User: What surface does this minibinder cover on its target, a thioesterase family protein from Megasphaera?
Target: MEGNDKHIKTAHMVLGRDLNHHDTLFAGQGASYLIECGFFAAQGFLDTTDIVFLGLDGFRFWRPVRKGETFALESTLVAAGRTSVAVHVLLTVHDEAAAEAFATFVRVDGGGNATAHGLSLPPLTGAAALLRQRYDRYQEAGR
Starting binder: SKSLLDEIPFTPAQKAALRAEFRKKGFSEEDQERFALRIVVRLAGSGKSPDEVFREALAEVKAAPPR

Advisor: It covers a strand surface bearing the target's E74, L90, T92 and E100, the neighboring W62 and D95 loops, and a helix carrying A127 and L131. The binder's second helix makes most of the contacts. All structures and binding changes here are computed, not measured in a lab.

User: Does the binder mutation V41→E leave binding intact?

Advisor: No, predicted binding falls sharply. V41, on the second helix, rests against the target's E74 and L90. With glutamate, no reliable pose emerges, plausibly because it buries a negative charge beside another acid.

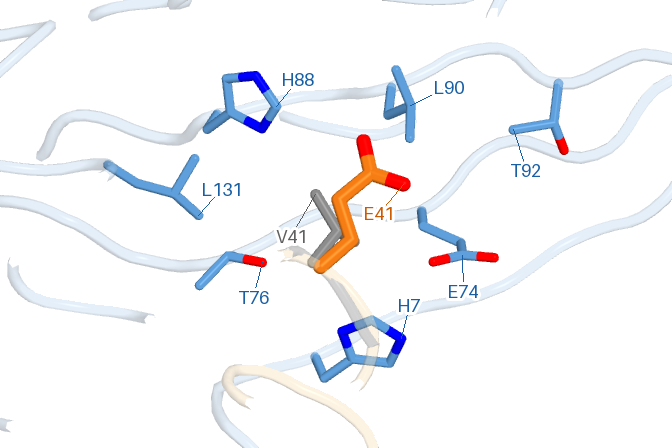
V41→E laid onto the earlier pose near target E74 and L90, with the old side chain gray, the new one orange and target residues blue. In every panel, a dashed line is a polar contact in that particular model; a bond that most other predictions lack is treated as absent in the text.

User: Should E60→R be avoided?

Advisor: No, it boosts predicted binding. The glutamate, on the binder's third helix, has no lasting target contact. Arginine forms a salt bridge with the target's D95 and a hydrogen bond to the H94 backbone, while binder R38 shifts into salt bridges with target E74 and D95. Positive charge seems to suit this acidic patch, and the candidate becomes the best design so far.

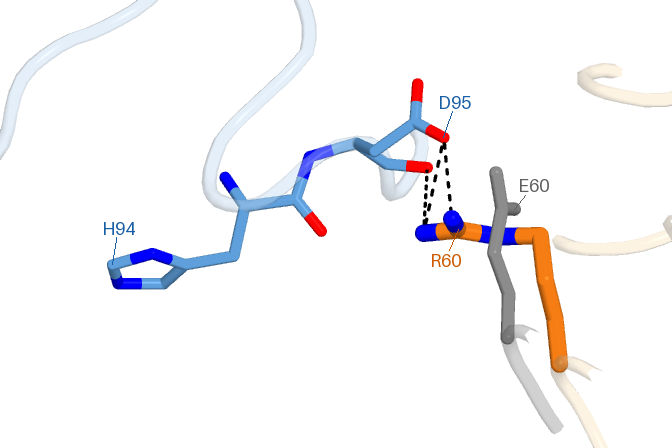
E60→R with target H94 and D95.

User: Which direction does affinity move with E7→M + A44→L?

Advisor: Steeply downward, in the prediction. Binder loop position 7 touches the target's L130 either way. On the second helix, A44 meets target A127 and A128, and leucine also reaches H7, T76 and L131, while binder V40 loses target L130. Leucine may wedge the surfaces apart, but either mutation could be responsible.

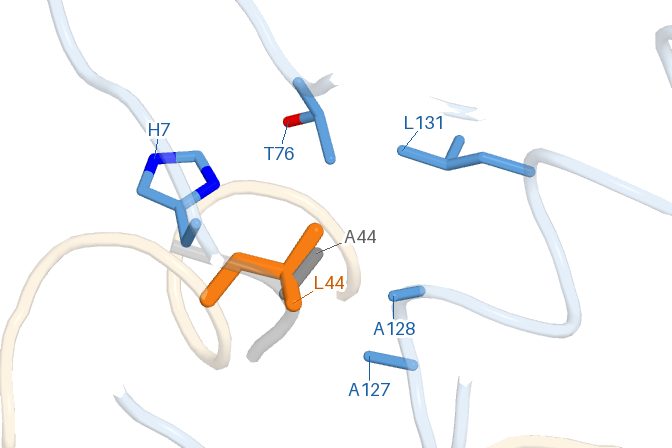
A44→L with target H7, T76, A127, A128 and L131.

User: Does V40→M preserve binding?

Advisor: No, modelled binding is much weaker. The binder's V40 nestles against A127, L130 and L131 on the target helix. Methionine keeps the leucines but loses A127, suggesting that a compact, branched side chain fits better than a long one.

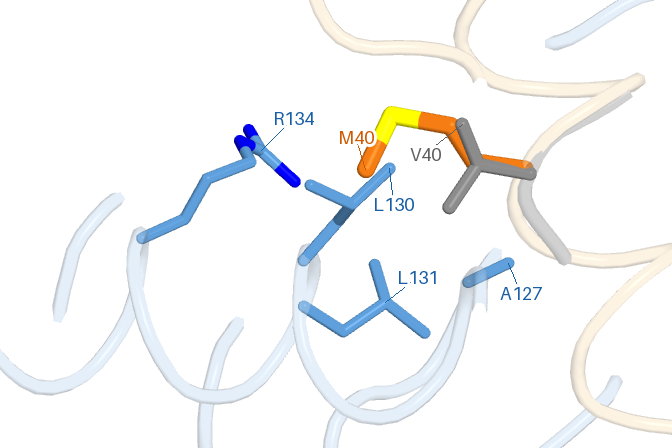
V40→M with target A127, L130 and L131.

User: Is L4→E one to avoid?

Advisor: Yes, predicted binding drops heavily, and the candidate has no dependable pose. L4, in the binder's opening loop, only grazes the target's R134, so contacts don't explain a loss this large. The leucine may help hold the binder's own fold together.

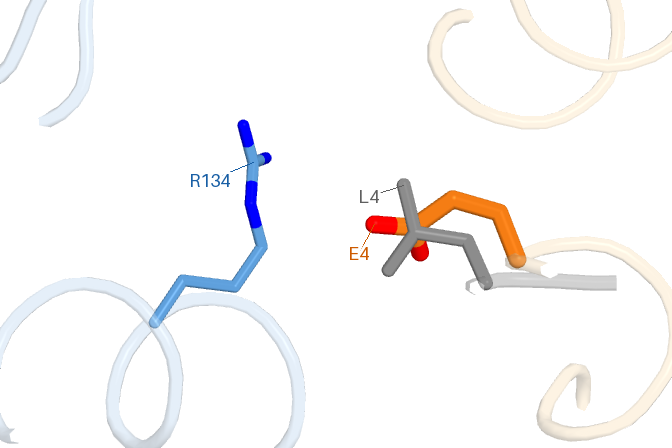
L4→E with target R134.

User: Which way does affinity go with E33→A?

Advisor: Downward, as computed. The binder's E33 lies against the target's W62, whereas alanine makes no steady contact, and binder R38 also loses its packing against target D95. The longer side chain probably helps cover the tryptophan ring.

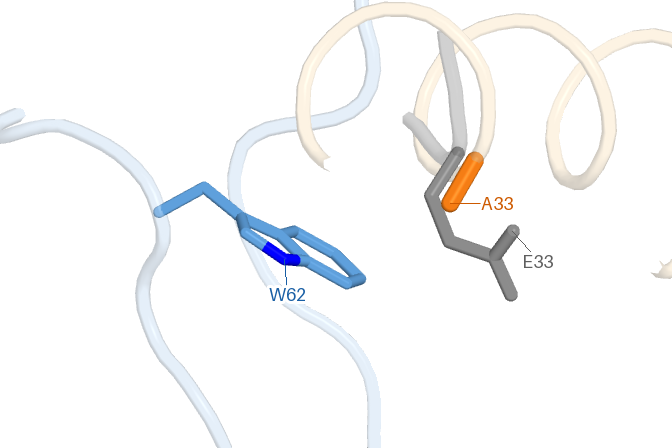
E33→A with target W62.

User: Does R38→K leave binding intact?

Advisor: Yes, predicted binding is essentially untouched. Lysine keeps the binder's salt bridges to target E74 and D95, though it loses arginine's packing against T92 and D95. Charge appears to matter more than exact shape here. With no clear gain, R38 stays.

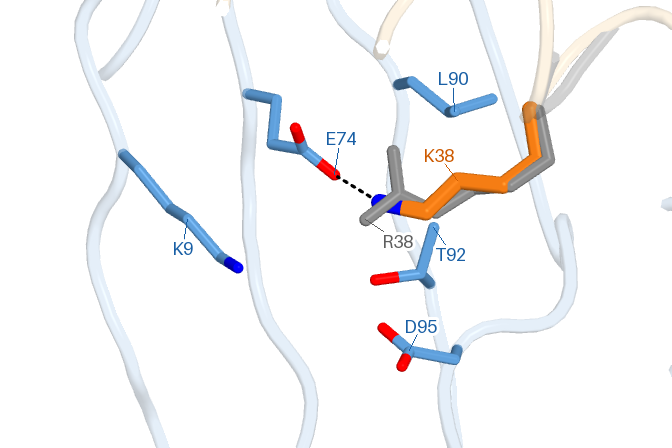
R38→K with target K9, E74, T92 and D95.

User: Should R38→E be avoided?

Advisor: Yes, expected binding plummets. Both salt bridges disappear, and the glutamate moves to the target's E96 and A97, hydrogen bonding to the A97 backbone. Together with the lysine result, this suggests that the surrounding acids call for a positive charge, even with target K9 nearby.

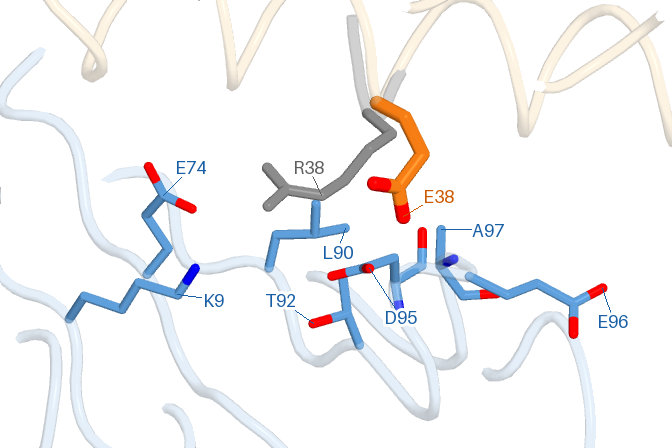
R38→E with target E74, D95, E96 and A97.

User: Where does L37→E take the affinity?

Advisor: Far downward in the prediction, with no trustworthy pose. The binder's L37 sits mid-interface against the target's W62, L90 and E100. Glutamate would replace hydrophobic packing with a buried charge next to another acid, a likely reason for the loss.

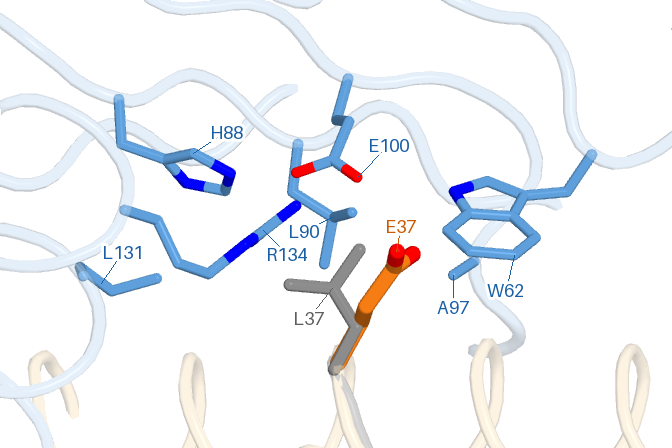
L37→E laid onto the earlier pose near target W62, L90 and E100.

User: Does binding hold up with L4→Q + P9→L?

Advisor: No, the pair impairs predicted binding. Both lie in the binder's opening loop. Glutamine brushes target R134 as leucine does, and position 9 trades a faint contact with target A127 for one with G126. Binder R38 also loses target T92. These small shifts explain little, and neither mutation can be singled out.

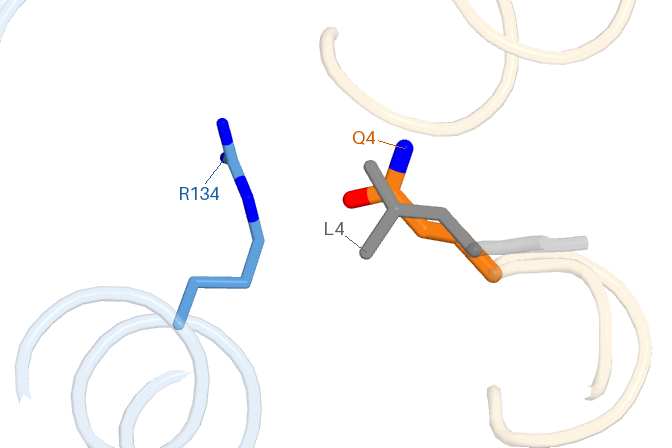
L4→Q with target R134.

User: Should A44→V be avoided?

Advisor: No, modelled binding improves. Valine keeps alanine's contacts with target A127 and A128 and adds T76. Binder E30 and E33 also gain salt bridges to the target's R60 and R134, respectively. Valine seems to fill a small space that leucine may overfill. It joins E60→R in the best design so far.

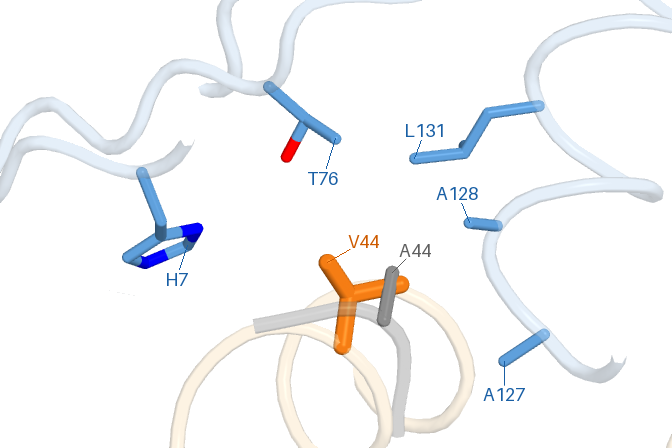
A44→V with target T76, A127 and A128.

User: Which direction does affinity move with L4→N + R34→P?

Advisor: Predicted affinity moves downward. Asparagine loses L4's light contacts with target L130 and R134. The binder's R34 lies against target W62, forms a salt bridge with E96 and hydrogen bonds to the A97 backbone, but proline keeps only W62. Proline may also distort the second helix, though the two mutations' effects can't be separated.

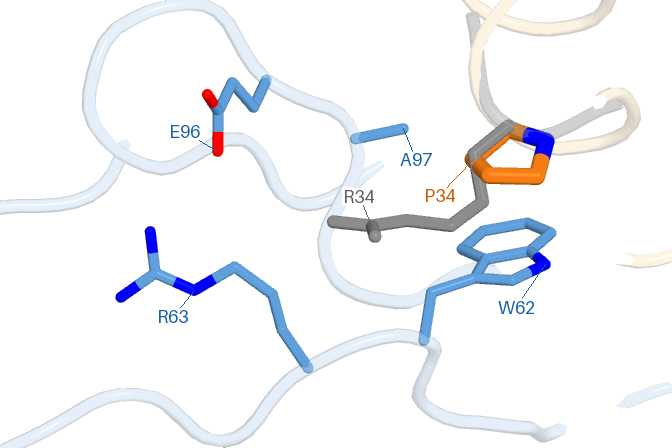
R34→P with target W62, E96 and A97.

User: Does L43→F leave binding intact?

Advisor: No, computed binding suffers badly. Both side chains touch the target's A127 from the second helix, and binder R42 even gains a salt bridge to target D95. The contacts don't account for the drop, though the rigid ring might fit poorly.

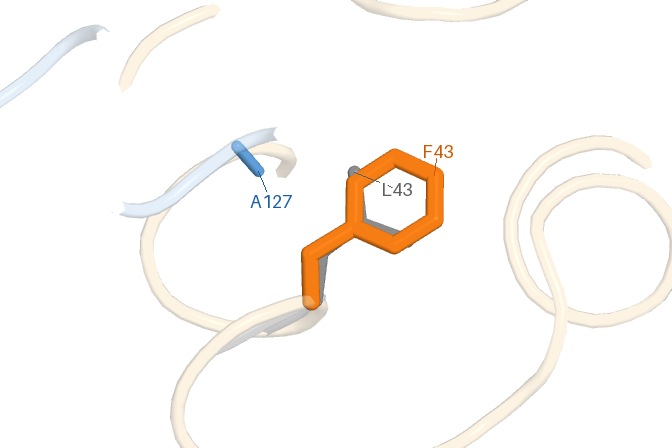
L43→F with target A127.

User: Is A64→M worth avoiding?

Advisor: Not necessarily; it's predicted to be neutral. A64, in the binder's tail, has no persistent target contact, and methionine merely skims the target's E96. The position seems too peripheral to matter much, and alanine stays.

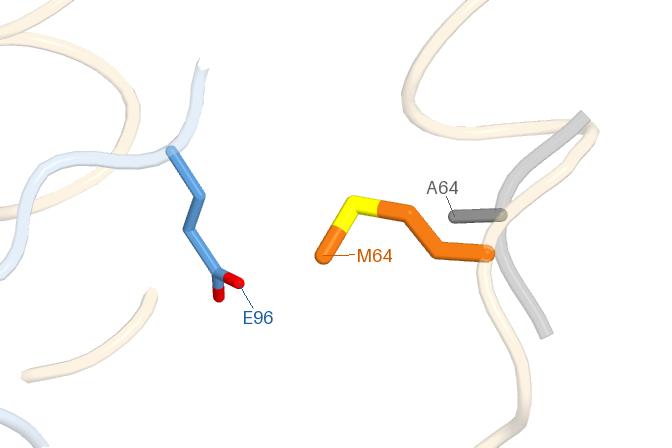
A64→M with target E96.

User: How does affinity shift with E30→R + R42→K?

Advisor: Upward, according to the prediction. Binder position 30 gives up its salt bridge to the target's R60, but arginine hydrogen bonds to the backbone of target F61 and W62 while still lying against W62. Also on the second helix, R42 sits near the like-charged target K9, whereas lysine pairs with D95. Either mutation could drive the gain, and both enter the best design so far.

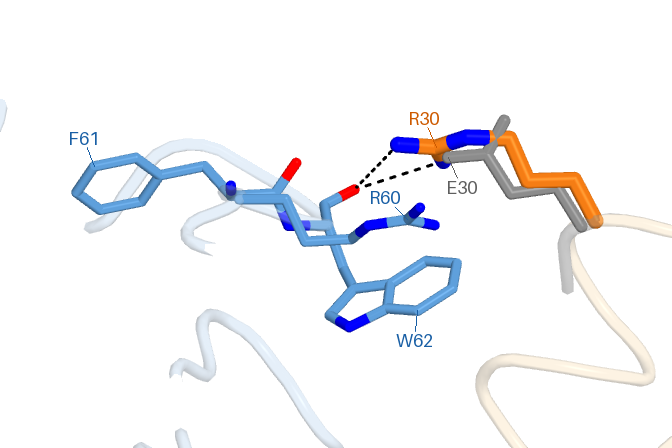
E30→R with target R60, F61 and W62.

User: Does R30→E + V44→A preserve binding?

Advisor: No, predicted binding weakens. The binder's glutamate regains the salt bridge to target R60 but loses the backbone hydrogen bonds, and alanine loses target T76. The decline fits valine's earlier benefit, so it doesn't establish what R30 contributes alone.

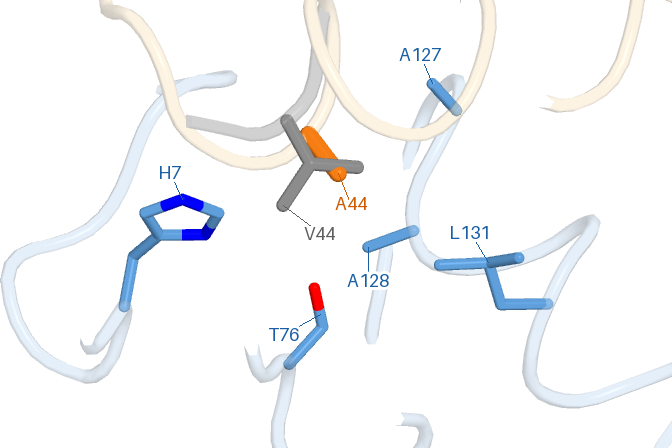
V44→A with target T76, A127 and A128.

User: Should L37→Y be avoided?

Advisor: Yes, predicted binding falls drastically, leaving no credible pose. Tyrosine is probably too bulky for leucine's place among the target's W62, L90 and E100. Given the glutamate result, this position seems sensitive to both size and polarity.

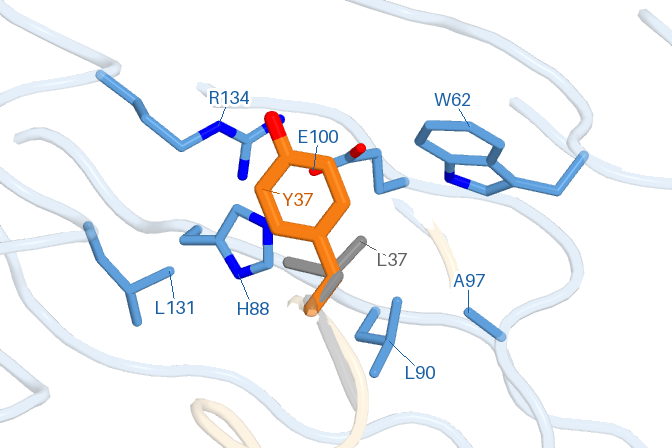
L37→Y laid onto the earlier pose near target W62, L90 and E100.

User: Which design comes out best overall?

Advisor: The one carrying E30→R + R42→K + A44→V + E60→R. It is predicted to bind far better than the starting design, with a confidently modelled interface.
Final binder: SKSLLDEIPFTPAQKAALRAEFRKKGFSERDQERFALRIVVKLVGSGKSPDEVFREALARVKAAPPR

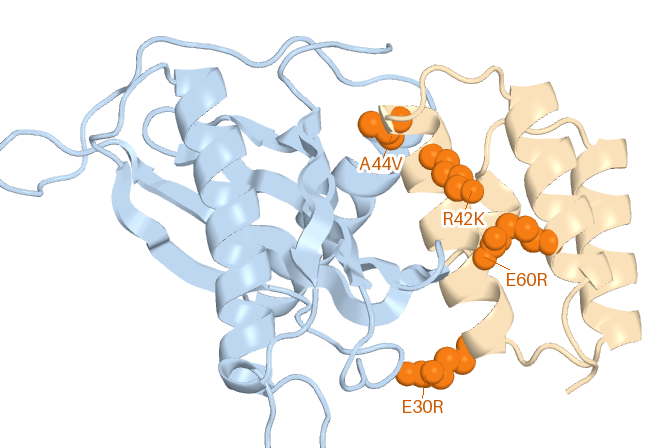
The whole final complex, with the target pale blue, the binder pale orange and the side chains that differ from the start as orange spheres.

User: What does this target want from a binder?

Advisor: The predictions favor a closely fitted aliphatic face on the binder's second helix: L37 against target W62 and L90, V41 against E74 and L90, and V40, L43 and V44 against the helix bearing A127. Position 44 does better with valine than alanine.

Beside that face, they favor positive charge toward the target's E74, D95 and E96, with arginine or lysine at binder position 38 and arginine at 60. The binder's E33 helps cover target W62. Binder R30, R34 and K42 make suitable polar contacts, but their support comes only from paired mutations.

The predictions argue against acids at binder positions 4, 37, 38 and 41, and against bulkier side chains such as tyrosine at 37, methionine at 40 and phenylalanine at 43. Leucine at 44 and proline at 34 are also suspect, though neither appears alone.